# Editing a nanobody against a DUF3795 domain-containing protein

Target, a bacterial DUF3795 domain-containing protein: MDTGWLAACGLDCGPCEIRLAPADEVAARVVVDWFRSQGWLAEGEGMAQVLDRKMYCTGCLGSRETHWSADCWILTCCVDQRGHDNCAQCERFPCPRLVDWARQNEGYGAALARLQRLHAGSGMPPA

Starting nanobody, numbered sequentially along the chain: DVQLVESGGGLVQPGGSLRLSCAASESIAHLGPLAWYRQGPGEQRELVAVIFGLRNTVYADSVKGRFTISRDNAKNMVYLLMSNLRPEDTAVYYCNRIRDLPWGQGTQVTVSS

A model of the two together, with the target as the first chain:
Amino acid sequence: MDTGWLAACGLDCGPCEIRLAPADEVAARVVVDWFRSQGWLAEGEGMAQVLDRKMYCTGCLGSRETHWSADCWILTCCVDQRGHDNCAQCERFPCPRLVDWARQNEGYGAALARLQRLHAGSGMPPA
Amino acid sequence: DVQLVESGGGLVQPGGSLRLSCAASESIAHLGPLAWYRQGPGEQRELVAVIFGLRNTVYADSVKGRFTISRDNAKNMVYLLMSNLRPEDTAVYYCNRIRDLPWGQGTQVTVSS
Repeated sequence: MDTGWLAACGLDCGPCEIRLAPADEVAARVVVDWFRSQGWLAEGEGMAQVLDRKMYCTGCLGSRETHWSADCWILTCCVDQRGHDNCAQCERFPCPRLVDWARQNEGYGAALARLQRLHAGSGMPPA
Repeated sequence: DVQLVESGGGLVQPGGSLRLSCAASESIAHLGPLAWYRQGPGEQRELVAVIFGLRNTVYADSVKGRFTISRDNAKNMVYLLMSNLRPEDTAVYYCNRIRDLPWGQGTQVTVSS
């Protein structure tokens, strides 16, 4: 598993178009089309407006000004307070709050499962 | 899933101000985009404003300089402050995370002399 673009919560940000859009034309087209479908960009607007309005993401280890989640508690706890790259590195992993969060939808469940596989491979005892 | 409930609409004179509220059933602190849309009589629902992250905002051209979207993560609230209201702002106003999710009942804003 490539952990280079793994989010603190276990989402795989490697293929994320919102993160890729500033540097990848295919991702840019996907993001612009999606934003237009939401009404967030006008028909004549494109990547220039996306960049100017900071409608993209630089990952959990990047700037908070360009983070897709406004005030993510996982990012605050994991990265800012505990100094980890992701929750699989935490001595409390998997904490009840993270487990509850993961139950909100299938994607979050997959993120937790990804962290569980990473944690098992690290030799770190479960919490 | 997060449920969003709109309130704060009413009847107001042209040039007046109004603040709409969107109350979330759960924490919104970790959420990305939160938006206000509106639908006038016989019209399609259109974007009014969206906030990305904590303070990155986009507004429809028709409301730029008059409306302000904000979020208060501690109170699980999204707001739309409307100033210098015009009759064409008359609509039912809705908040939502993305257009594909279920819509609430909205809150009626009527701007009439």

All structures and effects of sequence changes described here are inferred from a prediction model, not measured.

## The CDR loops and the surface around target W40

Q: What does G53N/V58Y/I98D do to the starting design?

A: The calculation strongly disfavors it. Originally, the binder's CDR2 residues G53 and V58 graze target H67, W68 and A70 and rest on target R53 and M55, respectively, while I98 in CDR3 lies against target W40. The candidate has no reliable pose to show which change matters.

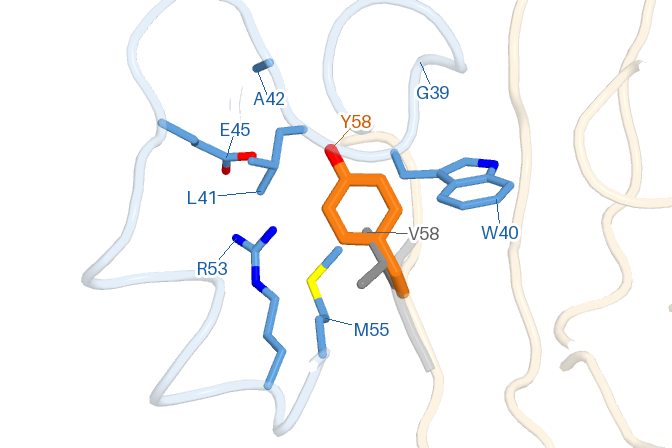
V58Y overlaid on the earlier pose near target W40, R53 and M55, with the old side chain gray, the new orange and target residues blue. Dashes in these pictures mark polar contacts in a single prediction; a bond that most other predictions lack is treated as absent in the text.

Q: How does F52H/G53H fare?

A: It ranks far lower, with no dependable pose. Binder F52 normally nestles among target W40, M55 and W68. A more polar histidine may suit that hydrophobic patch poorly, though added bulk at binder position 53 could also matter.

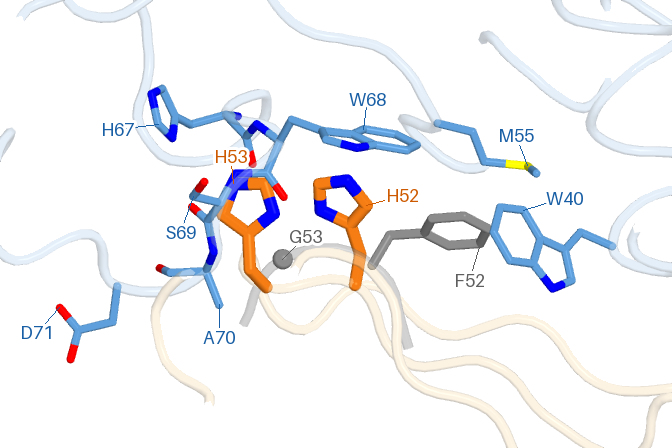
F52H/G53H overlaid on the earlier pose near target W40, M55 and W68.

Q: What about A29S/G53N/V58Y?

A: This is a much poorer predicted binder. The starting design's A29, in CDR1, touches target D71 and shares a backbone hydrogen bond with it. Serine could in principle keep that bond, but the candidate's placement is too uncertain to tell.

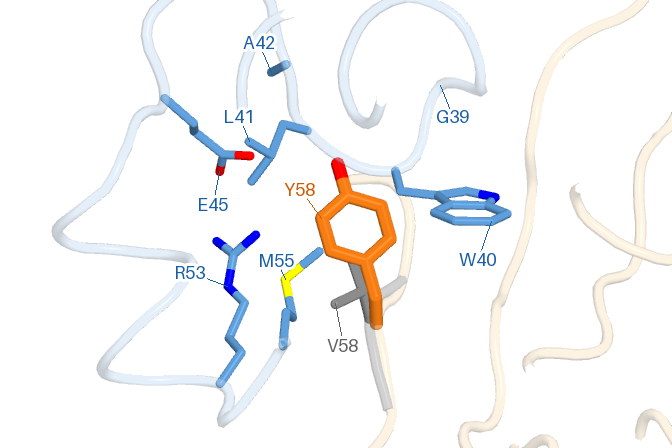
V58Y overlaid on the earlier pose beside target R53 and M55.

Q: What happens with A29H/H30E/G32Q, all in CDR1?

A: It is computed to be highly unfavorable and yields no trustworthy pose. Binder A29 and H30 originally hydrogen-bond through their backbones to target D71 and S69, and G32 skims target W68 and S69. Extra bulk, or glutamate's charge near target D71, might disturb this close approach.

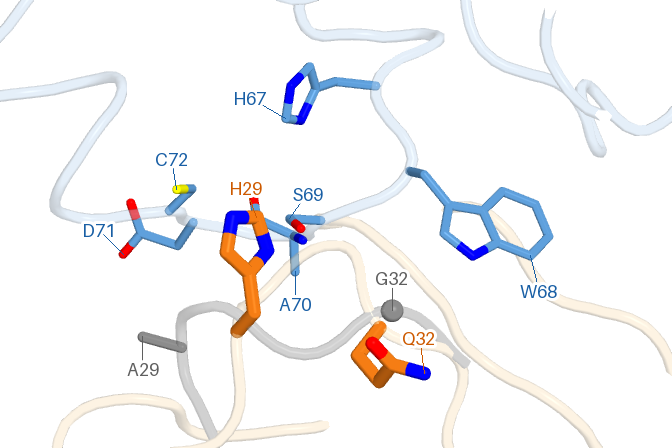
A29H and G32Q overlaid on the earlier pose along target H67 to C72.

Q: Where does A29S/V58Y/I98D rank?

A: About level with the starting design, which remains the working design. Binder D98 trades contact with target W40 for a hydrogen bond to target Q38, while Y58 lies on target W40 and R53, leaving M55. Binder S29 and L31 lose backbone bonds to target D71 and A70, but H30 reaches target W101. Gains and losses may cancel.

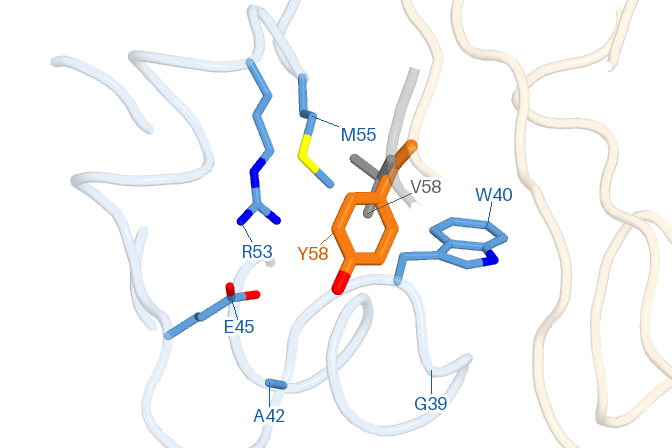
V58Y beside target W40, R53 and M55.

Q: How does H30Y/V58Y/R99Y compare?

A: It falls far down the ranking. In the working design, binder R99 in CDR3 leans on target Q38 and hydrogen-bonds to it through the backbone. Three new aromatic rings could crowd the interface, but no credible pose emerges to confirm that.

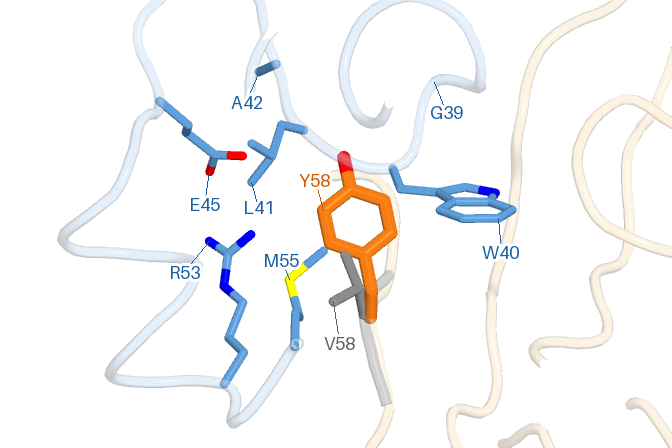
V58Y overlaid on the earlier pose near target W40, R53 and M55.

Q: What comes of A29S/R55D/V58Y?

A: The calculation disfavors it heavily and leaves its pose unresolved. Binder R55 in CDR2 ordinarily forms a salt bridge with target E65. Aspartate would replace that attraction with like charges, a plausible cost that this combination cannot isolate.

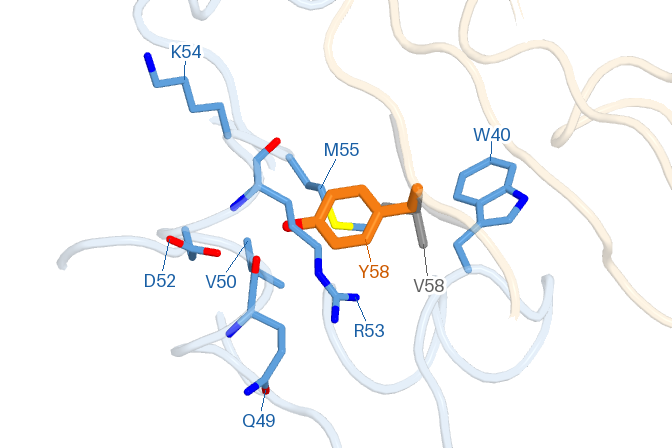
V58Y overlaid on the earlier pose near target R53, K54 and M55.

Q: And A29S/V58Y by themselves?

A: They make a far poorer predicted binder, without a reliable pose. Since A29S/V58Y/I98D holds level, I98D compensates in this background, perhaps through its bond to target Q38. It is no general remedy, given the result for G53N/V58Y/I98D.

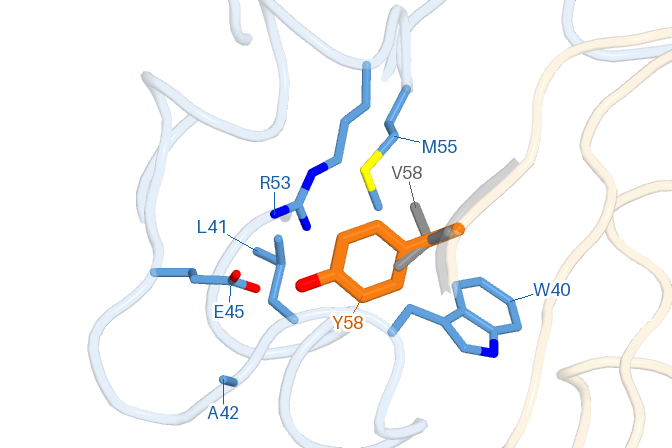
V58Y overlaid on the earlier pose alongside target W40, R53 and M55.

Q: What is the outcome of A29S/L54P/I98D?

A: It ranks higher, and all three edits enter the working design. Binder D98 again hydrogen-bonds to target Q38. In CDR2, P54 sits against target A70, which leucine only brushed, and proline may also stiffen the loop. Binder S29 shifts its backbone bond from target D71 to S69, and H30 gains contact with target C72.

Some contacts disappear, including binder L31's bond to target A70 and N56's to target E65. No edit can take sole credit.

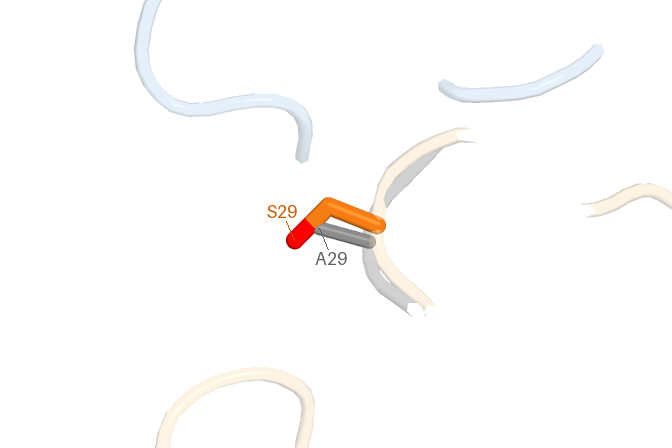
A29S, with the old binder overlaid on the new pose and no target residue close enough to draw.

## CDR1 and the aromatic patch around target W68

Q: How does the new working design respond to S27R/P33R?

A: The pair is computed to be very unfavorable, and the pose becomes uncertain. Both edits are in CDR1, where S27 has no lasting target contact but P33 rests on target W40 and W68. A long, charged arginine probably fits those rings less well than compact proline.

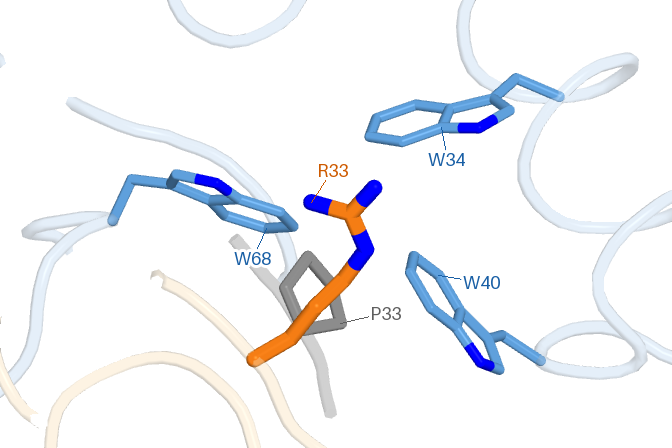
P33R near target W34, W40 and W68.

Q: What does S29A/G53S change?

A: The ranking hardly moves, and neither edit is kept. Binder A29 loses serine's backbone bond to target S69, while S53, like the glycine it replaces, only grazes the loop around target H67. That lost bond seems dispensable here.

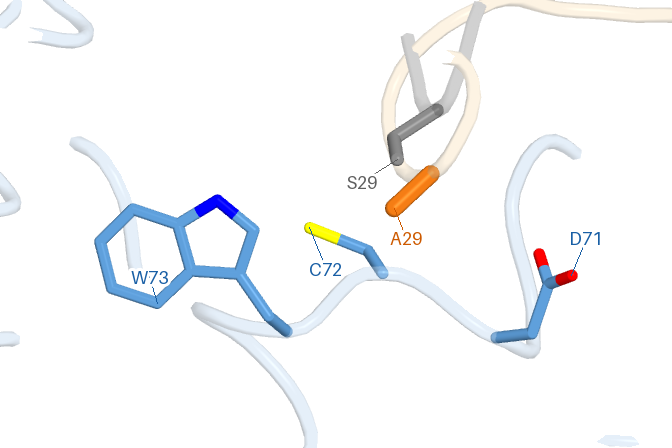
S29A beside target D71, C72 and W73.

Q: What is the effect of F52T/R99Q?

A: It is strongly disfavored by the calculation, with no convincing pose. Threonine removes the binder ring that covers target M55 and W68, and glutamine shortens and neutralizes the binder side chain lying on target Q38. Either could contribute, although both candidates that replace binder F52 with something more polar rank far lower.

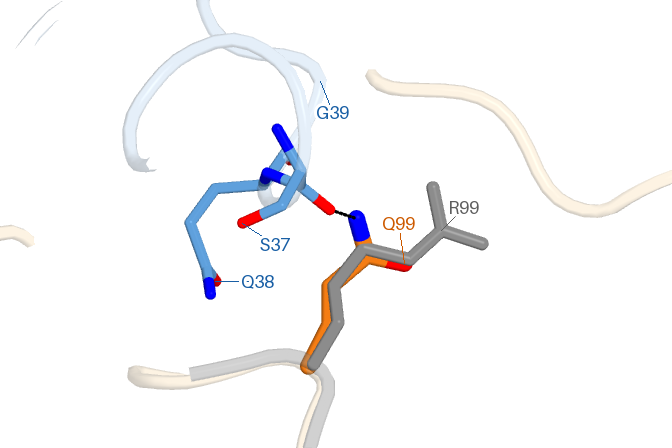
R99Q beside target S37, Q38 and G39.

Q: How do the two tryptophans of H30W/P54W fare?

A: They give a poorer predicted binder. Binder W30 keeps histidine's contacts with target C72, W101 and Y108 and adds I74, but loses the hydrogen bond to target W101. Binder W54 extends from target A70 to D71. The wider contact may not repay the lost bond or the loss of proline's rigidity.

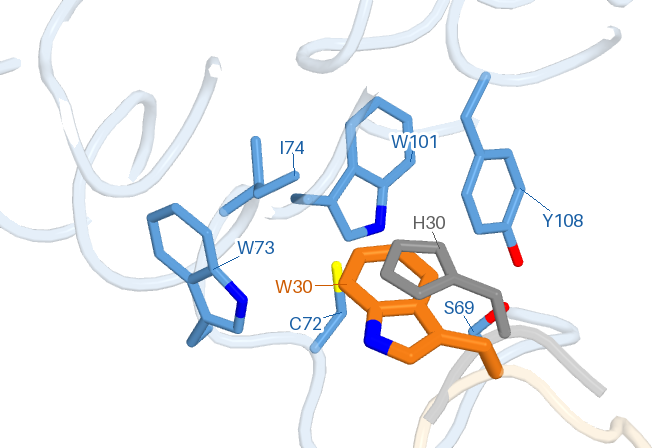
H30W among target C72, I74, W101 and Y108.

## CDR2 and the loop from target R64 to D71

Q: Where does E26L/G53S/N56G land?

A: Far below the working design, with its placement unsettled. Binder E26 in CDR1 only skims target Q104, whereas N56 in CDR2 hydrogen-bonds to the backbone of target K54. Glycine would remove that side chain and could loosen the loop. G53S is tolerated alongside S29A, so suspicion falls more on the other edits.

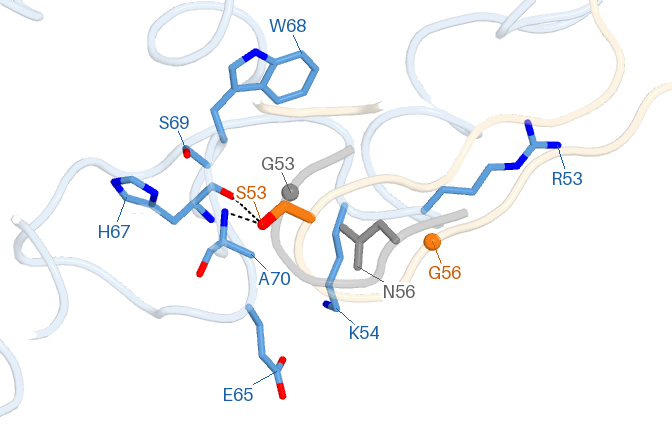
G53S and N56G near target K54, E65, H67 and W68.

Q: What does G32E/F52W bring?

A: It is computed to be favorable, and both edits are carried forward. Binder W52 covers target M55 and W68 as phenylalanine did, while E32 gives up glycine's faint touch on target W68. Elsewhere, binder P54 reaches target D71 and V58 regains target M55. A subtle reseating of CDR2 may be responsible, but the edits' effects cannot be separated.

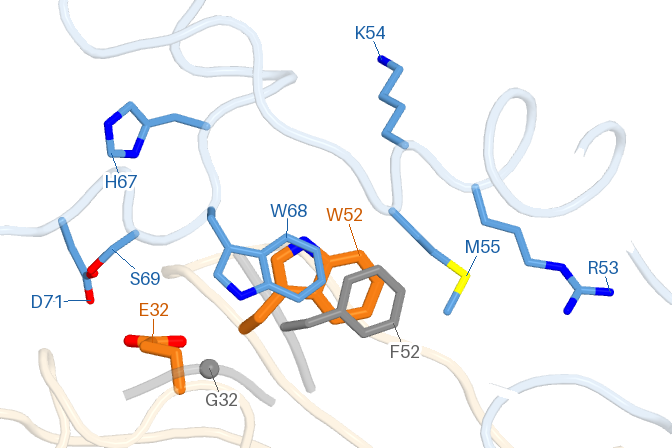
F52W and G32E near target M55, W68 and S69.

Q: What follows from S29A/W52F/N56S?

A: It ranks much lower and has no dependable pose. It alters binder S29, whose backbone bonds to target S69, shrinks the ring on target M55 and W68, and shortens N56, now only loosely touching target K54, E65 and H67. These contacts do not explain so large a drop.

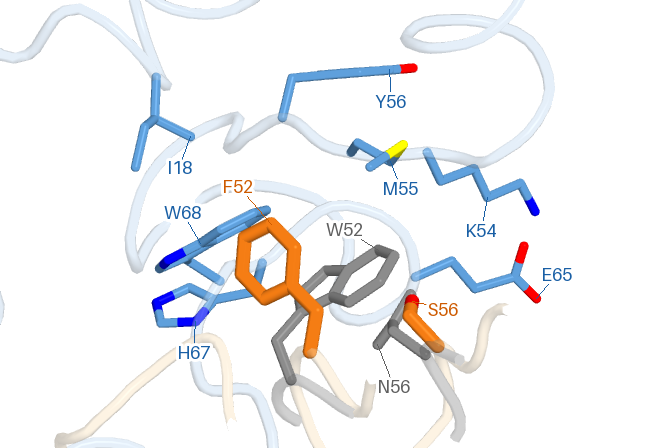
W52F and N56S overlaid on the earlier pose near target K54, M55, E65 and W68.

Q: How does W52F/G53N/T57P compare?

A: It is a far better predicted binder and becomes the working design. Where glycine barely reached target D71, binder N53 hydrogen-bonds to the backbones of target R64, E65 and H67, rests on H67, and pairs its own backbone with that of target W68. Asparagine's amide, both donor and acceptor, suits such an exposed loop.

Binder F52 retains target M55 and W68. Binder P57, like threonine before it, makes no lasting contact but may shape CDR2. Binder S29, R55 and N56 settle against target Y108, R64 and K54, respectively, while H30 leaves target W101. G53N also appears in two strongly disfavored candidates, both carrying V58Y, so any benefit seems to depend on its surroundings.

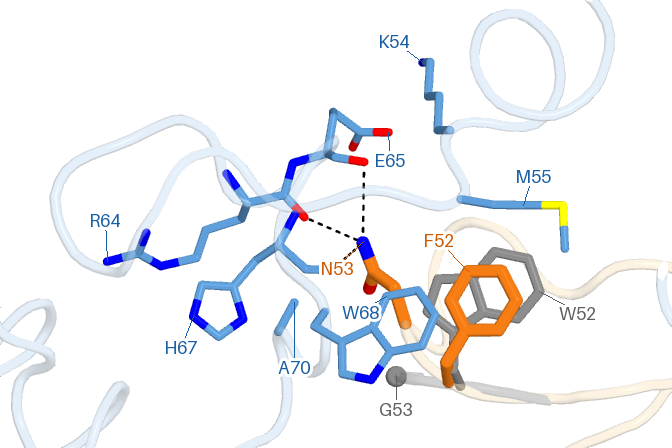
W52F and G53N near target M55, R64, E65, H67 and W68.

## The interface as a whole

The best design overall carries A29S/G32E/G53N/L54P/T57P/I98D. It ranks far above the start and has a confidently predicted interface.

Its sequence is: DVQLVESGGGLVQPGGSLRLSCAASESISHLEPLAWYRQGPGEQRELVAVIFNPRNPVYADSVKGRFTISRDNAKNMVYLLMSNLRPEDTAVYYCNRDRDLPWGQGTQVTVSS

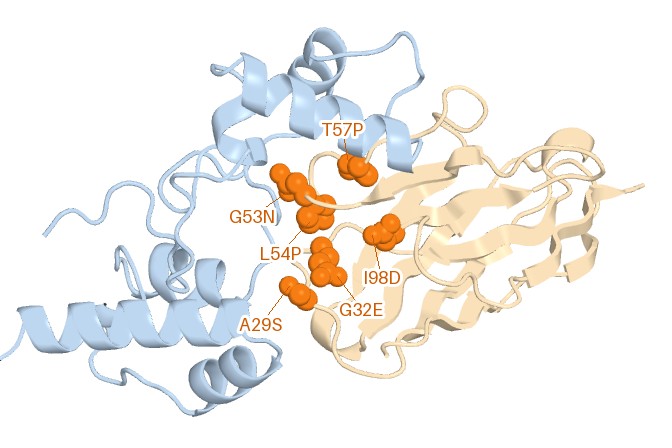
The final complex, with the target pale blue, the binder pale orange and side chains that differ from the start as orange spheres.

The predictions favor hydrophobic cover for target W40, M55 and W68. The binder supplies it with an aromatic residue at 52, compact P33 and V58, and L47 and V50.

Along the loop from target R64 to D71, they favor polar partners: binder N53 for the exposed backbone, R55 for target E65, and framework R71 and N73 for target D71. Binder prolines at 54 and 57 accompany this arrangement, though neither is tested alone. At the edges, binder Y37, D98 and R99 hydrogen-bond to target Q38, while S29, H30 and L31 meet the surface around target C72 and Y108.

The calculations disfavor combinations that put histidine or threonine at binder position 52, arginine at 33, aspartate at 55, or glycine or serine at 56. Bulky rings at binder positions 30 and 58 never feature in an improvement. Because every candidate combines edits, these warnings apply most firmly to the combinations tried.